# Fitting an antibody to 3-dehydroquinate dehydratase

Our target was 3-dehydroquinate dehydratase from Bacillus cereus: MKKVLLVNGPNLNRLGVREVNVYGKGTLATLEADMKQEAETMGVELECFQSNHEGAIIDRIHEAEDIYEGIILNPGAFTHYSYAIRDAIASISIPVIEVHISNIHQRESFRHESVTAAVCAGQIVGFGFYGYKLALFALMEKLREA

Our starting antibody Fv, with each chain numbered sequentially, was: VH: QVQLQESGPGLVKPSETLSLTCTVSGFSVSDAELHWVRQAPGKGLEWLGVIDGDGETIYNTPFTSRLTISVDTSKNQFSLKLSSVTAADTAVYYCARMKDDAFDHWGQGTLVTVSS VL: EIVLTQSPDFQSVTPKEKVTITCRASQSVKKYLHWYQQKPDQSPKLLIKHATTLQSGIPSRFSGSGSGTDFTLTINSLEAEDAATYYCQQTSKALLTFGQGTKLEIK

Every structure and every change in binding described here was predicted by computation, and none was measured.

## CDR-H2 and its neighbours

The first step combined H:E56N/H:M98N/L:T91Y/L:S92H (H: and L: mark the binder's heavy and light chains, and target residues have no prefix). It came out far behind the starting design, our baseline, in the prediction. H:E56 had formed salt bridges with R107 and R111, and H:M98 had rested against E108 and F110. L:T91 had hydrogen-bonded to S109 and F110, which L:S92 only brushed. The mutant could not be placed reliably, so lost charge pairing and crowding by larger side chains remained only possible explanations.

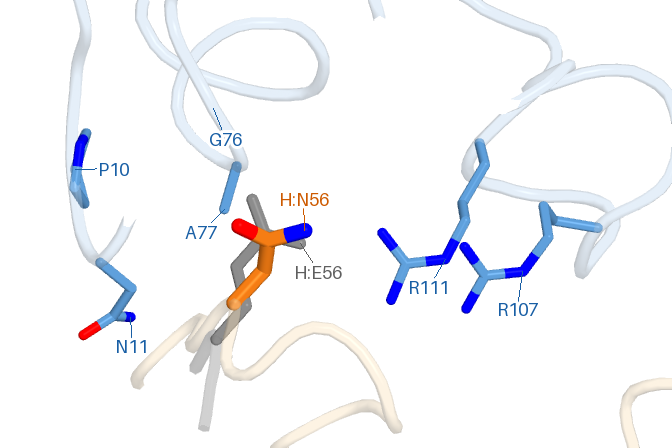
H:E56N is shown near N11, A77, R107 and R111, with the old side chain gray, the new one orange and target residues blue. Only one of the repeated predictions is pictured each time, with dashes for its possible hydrogen bonds; a bond that most other predictions lack is treated as absent in the text.

Next came H:E33D/H:T57N/H:I58W/L:Y32T, which was expected to be a much weaker binder. In the baseline, H:E33 of CDR-H1 paired with R107 and R111, H:I58 lay against Y81 and F110, L:Y32 met S109, and H:T57 made little contact. A shorter acid might have missed the arginines, or tryptophan might have been too bulky, but there was no trustworthy structure to tell us.

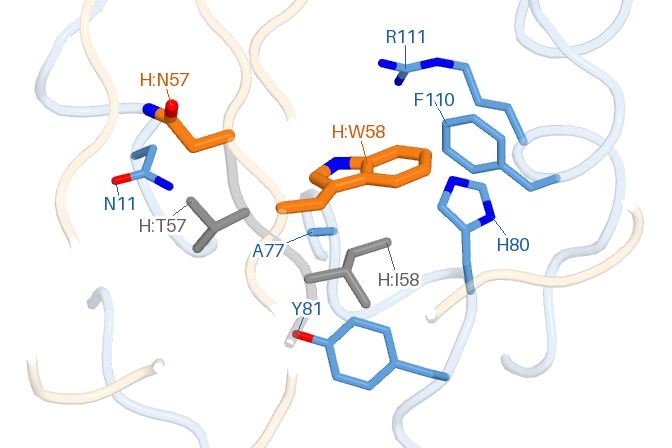
H:I58W/H:T57N appear with target N11, H80, Y81 and F110.

The single CDR-H2 mutation H:G55D came out level in the prediction and was not kept. The glycine's backbone hydrogen bond to N11 gave way to a salt bridge from the aspartate to R18. The binder also shifted, separating H:E33 from R107, H:E56 from R111 and H:I58 from Y81. The gain and the losses appeared to cancel.

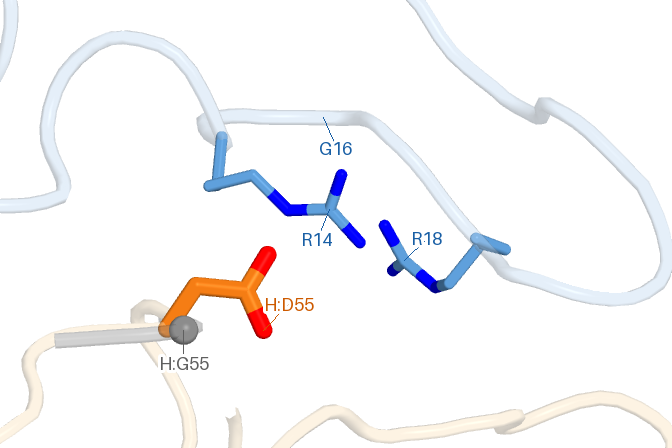
H:G55D is drawn beside R14, G16 and R18, with the old binder overlaid on the new pose.

One position along, H:E56D also left predicted binding about the same, and the baseline stood. Glutamate had reached both R107 and R111. The shorter aspartate kept only the R111 bridge, but settled against A77 and hydrogen-bonded to its backbone. New bonds from H:G53 to R18 and from H:T57 to N11 may have helped to compensate.

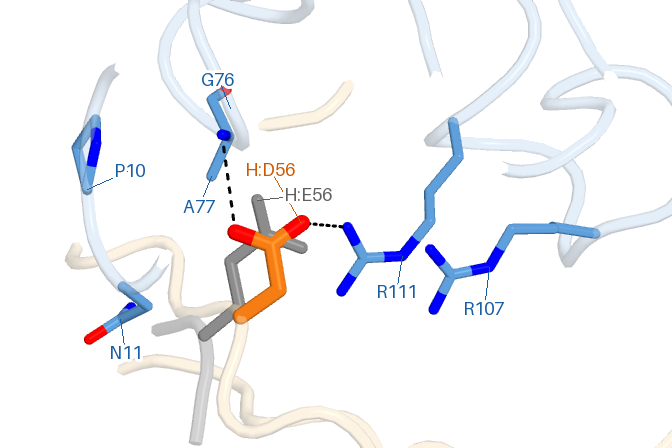
H:E56D is shown among target N11, A77, R107 and R111.

The pair H:G53P/H:E56D fell far behind in the prediction. H:G53 had only grazed R18, H:E56 had bridged its two arginines, and the mutant gave no dependable binding geometry. Since H:E56D alone had been neutral, suspicion fell on adding proline, whose restricted backbone perhaps did not suit the loop sequence around it.

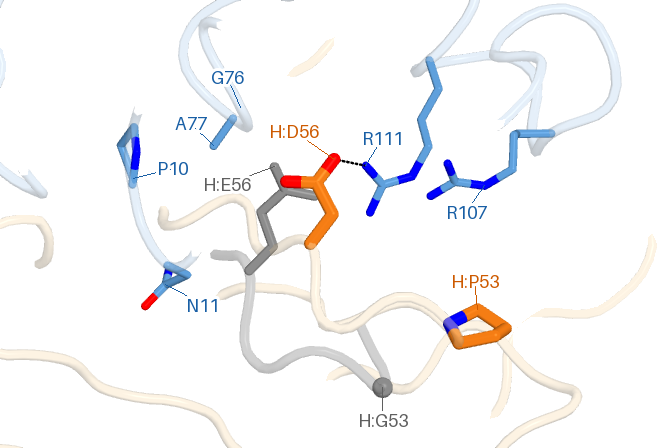
H:E56D/H:G53P appear with N11, A77, R107 and R111.

## The heavy-chain loops around target R107 to R111

With H:I58L/H:D101S, the design was expected to be a weaker binder. Leucine kept the isoleucine's contacts with Y81 and F110 and added H80. In CDR-H3, serine removed a negative charge close to E108 and hydrogen-bonded to E108 and S109, but no longer fitted snugly against S109. Elsewhere, the H:D52 bridge to R111 and a bond from L:T91 to S109 disappeared. Those losses may have outweighed new links to N11 and R18.

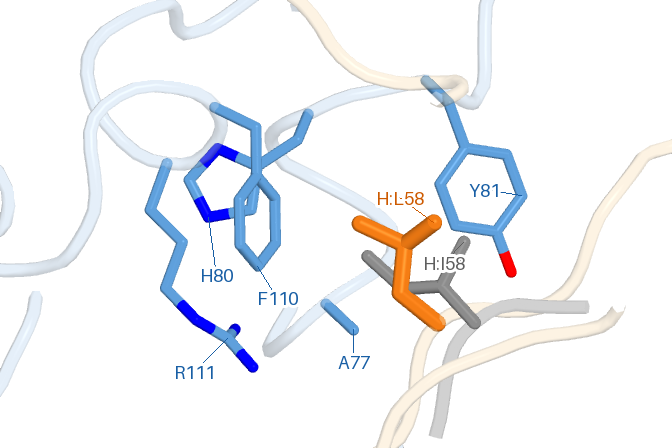
H:I58L is shown beside target H80, Y81 and F110.

The following step, H:D52G/H:G55D/H:E56D/H:K99D, came out ahead in the prediction and became the baseline. Glycine at H:52 gave up the bridges to R107 and R111, but H:D56 held both arginines and added a backbone bond to R111. The unchanged H:D54 now engaged S102 and R107. H:D55 and H:D99 hardly touched the target, and several S109 contacts were lost. Removing a side chain may have let the acidic loop settle better against the arginines, though no single mutation could take the credit.

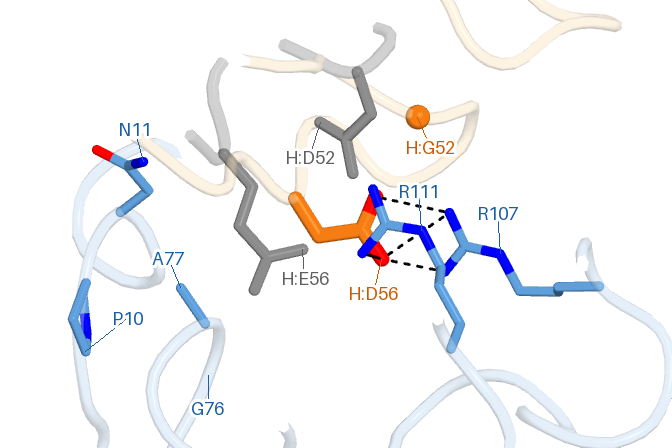
H:E56D/H:D52G are drawn with N11, A77, R107 and R111.

Against this new baseline, H:T57H/H:I58Q landed far behind in the prediction. Histidine kept the threonine's contacts with N11 and added P10, while glutamine touched A77, Y81 and F110 just as isoleucine had. Touching the same residues did not mean offering the same chemistry, however: a polar amide was plausibly a poor partner for aromatic rings. H:D54 also lost its R107 bridge, and H:E33 its contact with F110.

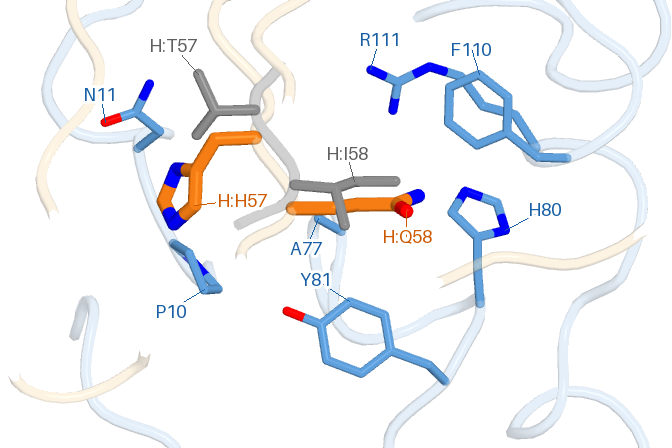
H:I58Q/H:T57H are shown with P10, N11, A77, Y81 and F110.

## Around target R18 and F110

Then came H:G53P/L:T52S, which edged slightly ahead in the prediction and was carried forward. Glycine had skimmed R107, proline skimmed R18 and R107, and neither residue at L:52 made lasting contact. H:D56 gained contact with R111 as H:E33 lost some, so the contacts offered no clear explanation. Proline had been part of a large setback earlier, and perhaps the neighbouring H:G52 now gave the loop the freedom to accommodate it.

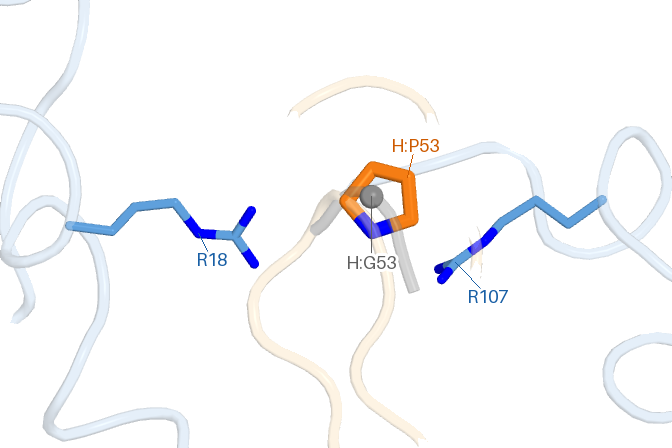
H:G53P is drawn with target R18 and R107.

For H:V50E/H:P53W/H:D55W/L:K93H, the expectation was a far weaker binder. H:V50 had leaned on F110, and H:P53 had made only glancing contact. By now H:D55 bonded to N11 and paired with R18, while L:K93 paired with E113. No convincing complex emerged for the mutant. A charge beside F110, two bulky rings in one loop and the loss of salt bridges were all possible causes.

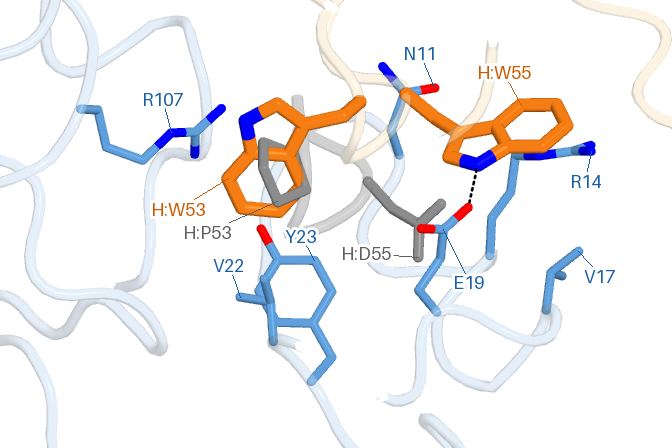
H:D55W/H:P53W appear with target N11, R14, E19, Y23 and R107.

The prediction for H:D55G/L:Y32V was essentially unchanged, and so was the baseline. Glycine surrendered the N11 bond and the R18 bridge, while valine in CDR-L1 met S109 as tyrosine had. H:D54 lost its bonds to S102, but H:T57 regained N11, and packing returned at R111 and S109. The interface seemed able to make up for the missing aspartate.

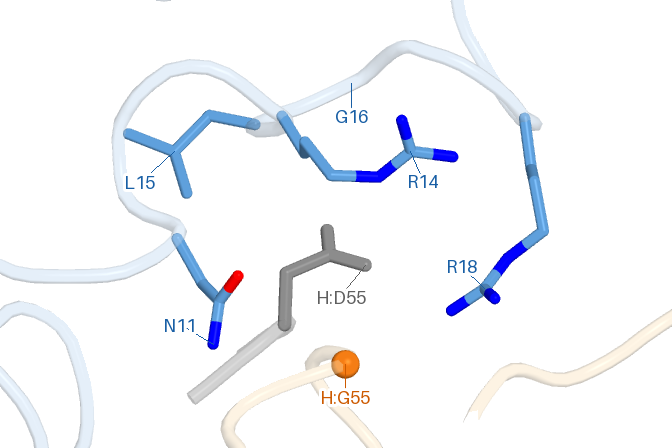
H:D55G is shown near N11, R14 and R18.

In CDR-L3, L:L96W on its own put the design far behind in the prediction. Both leucine and tryptophan touched F110, but with the larger ring in place, H:H35 and H:V50 no longer did. Tryptophan probably overfilled a pocket that the two chains formed together around F110.

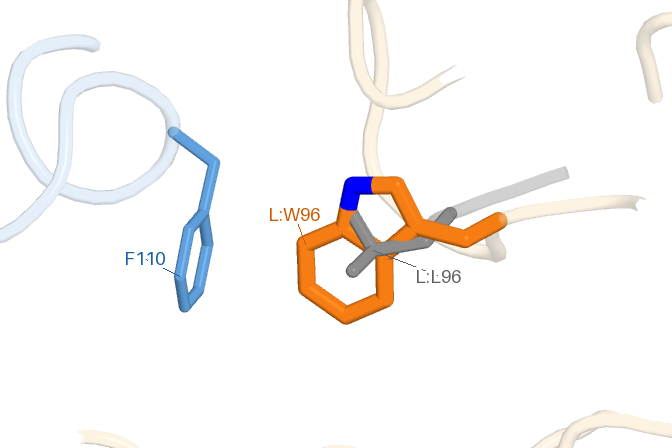
L:L96W is drawn beside target F110.

H:I51E/L:Y32Q was expected to be a slightly weaker binder. Isoleucine had scarcely reached the target, whereas glutamate formed a salt bridge with R18, and glutamine preserved the tyrosine's S109 contact. Meanwhile H:G52 lost its backbone bond to R18, and H:D54 let go of S102. The new bridge apparently did not pay for those hydrogen bonds.

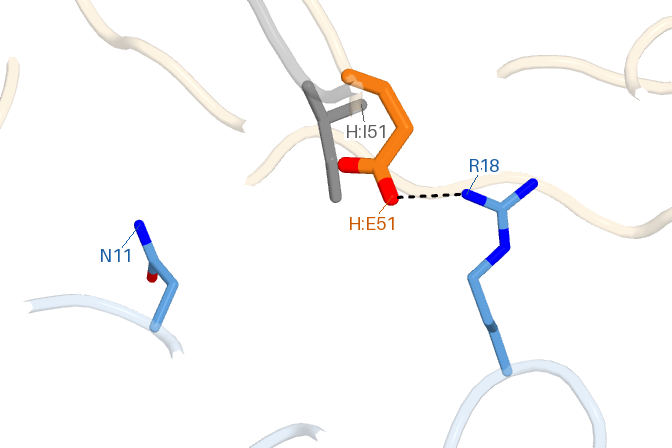
H:I51E appears with target N11 and R18.

## Polar contacts at target S102 and E113

The conservative mutation H:D54E came out ahead in the prediction and became the baseline. Aspartate had touched I101, bonded to both the backbone and side chain of S102, and paired with R107. Glutamate kept the side-chain bond and the salt bridge. Nearby, H:D55 gained a bridge to R14 and H:T57 a bond to N11. The extra methylene may have let the loop hold R107 while reaching these other partners.

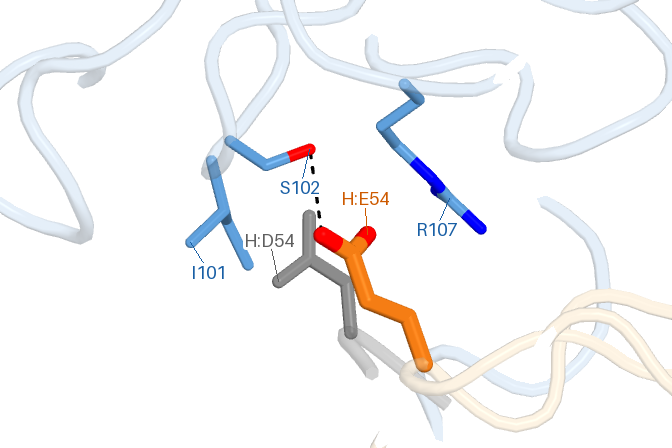
H:D54E is shown with I101, S102 and R107.

On the light chain, L:K93H was level with the baseline in the prediction and was not adopted. The lysine's salt bridge to E113 became a hydrogen bond from histidine. L:A94 picked up H80, while H:T57 lost its N11 bond and H:I58 its A77 contact. A hydrogen-bonding partner appeared to be enough for E113.

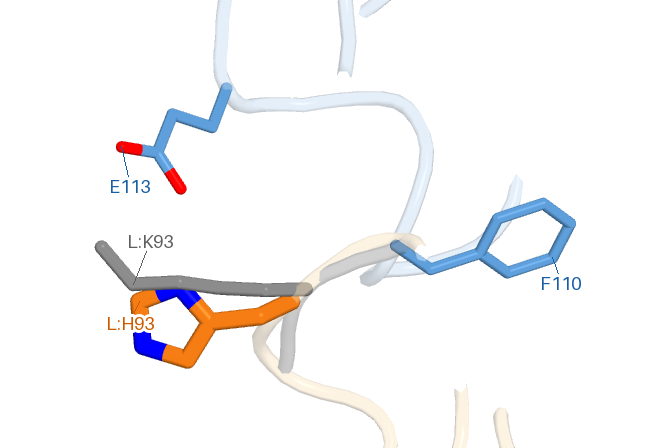
L:K93H is drawn near target F110 and E113.

## The whole interface

The best design carried H:D52G/H:G53P/H:D54E/H:G55D/H:E56D/H:K99D/L:T52S. It came out far ahead of the start in the prediction, with a confidently modelled interface.

Its sequence was: VH: QVQLQESGPGLVKPSETLSLTCTVSGFSVSDAELHWVRQAPGKGLEWLGVIGPEDDTIYNTPFTSRLTISVDTSKNQFSLKLSSVTAADTAVYYCARMDDDAFDHWGQGTLVTVSS VL: EIVLTQSPDFQSVTPKEKVTITCRASQSVKKYLHWYQQKPDQSPKLLIKHASTLQSGIPSRFSGSGSGTDFTLTINSLEAEDAATYYCQQTSKALLTFGQGTKLEIK

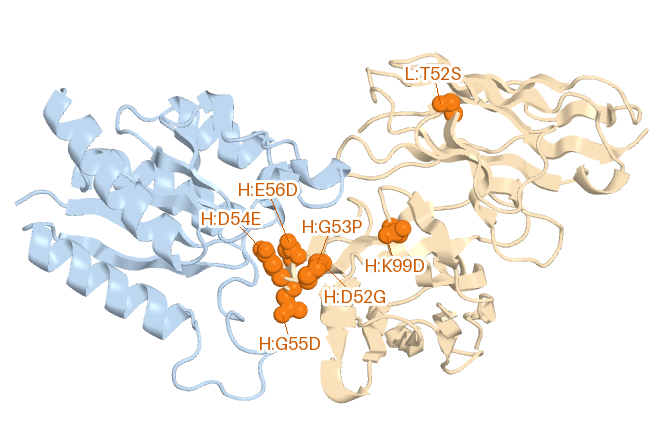
The whole complex is shown with the target pale blue, the binder pale orange and side chains that differ from the start as orange spheres.

So what did this target want? First, the predictions favored well-placed acids facing its arginines: H:E33 and H:D56 at R107 and R111, and the longer glutamate at H:54 for R107 and S102. H:D55 served R14 and R18, although glycine there had done about as well in earlier baselines. Placement seemed to matter more than added charge, with H:G52 and H:P53 probably shaping the loop.

Second, they favored a close, largely hydrophobic fit around F110, supplied by H:H35, H:V50, H:I58, H:M98 and L:L96. Beside it, H:D101 and L:T91 hydrogen-bonded to the E108 to F110 stretch, and either lysine or histidine at L:93 suited E113.

The clearest thing to avoid was tryptophan's bulk at L:96. Polar or charged replacements at H:50, H:58 and H:98 also appeared only in designs predicted to bind far more weakly, though always alongside other mutations. On balance, the predictions favored medium-sized nonpolar side chains around F110, with the acids reserved for the arginines.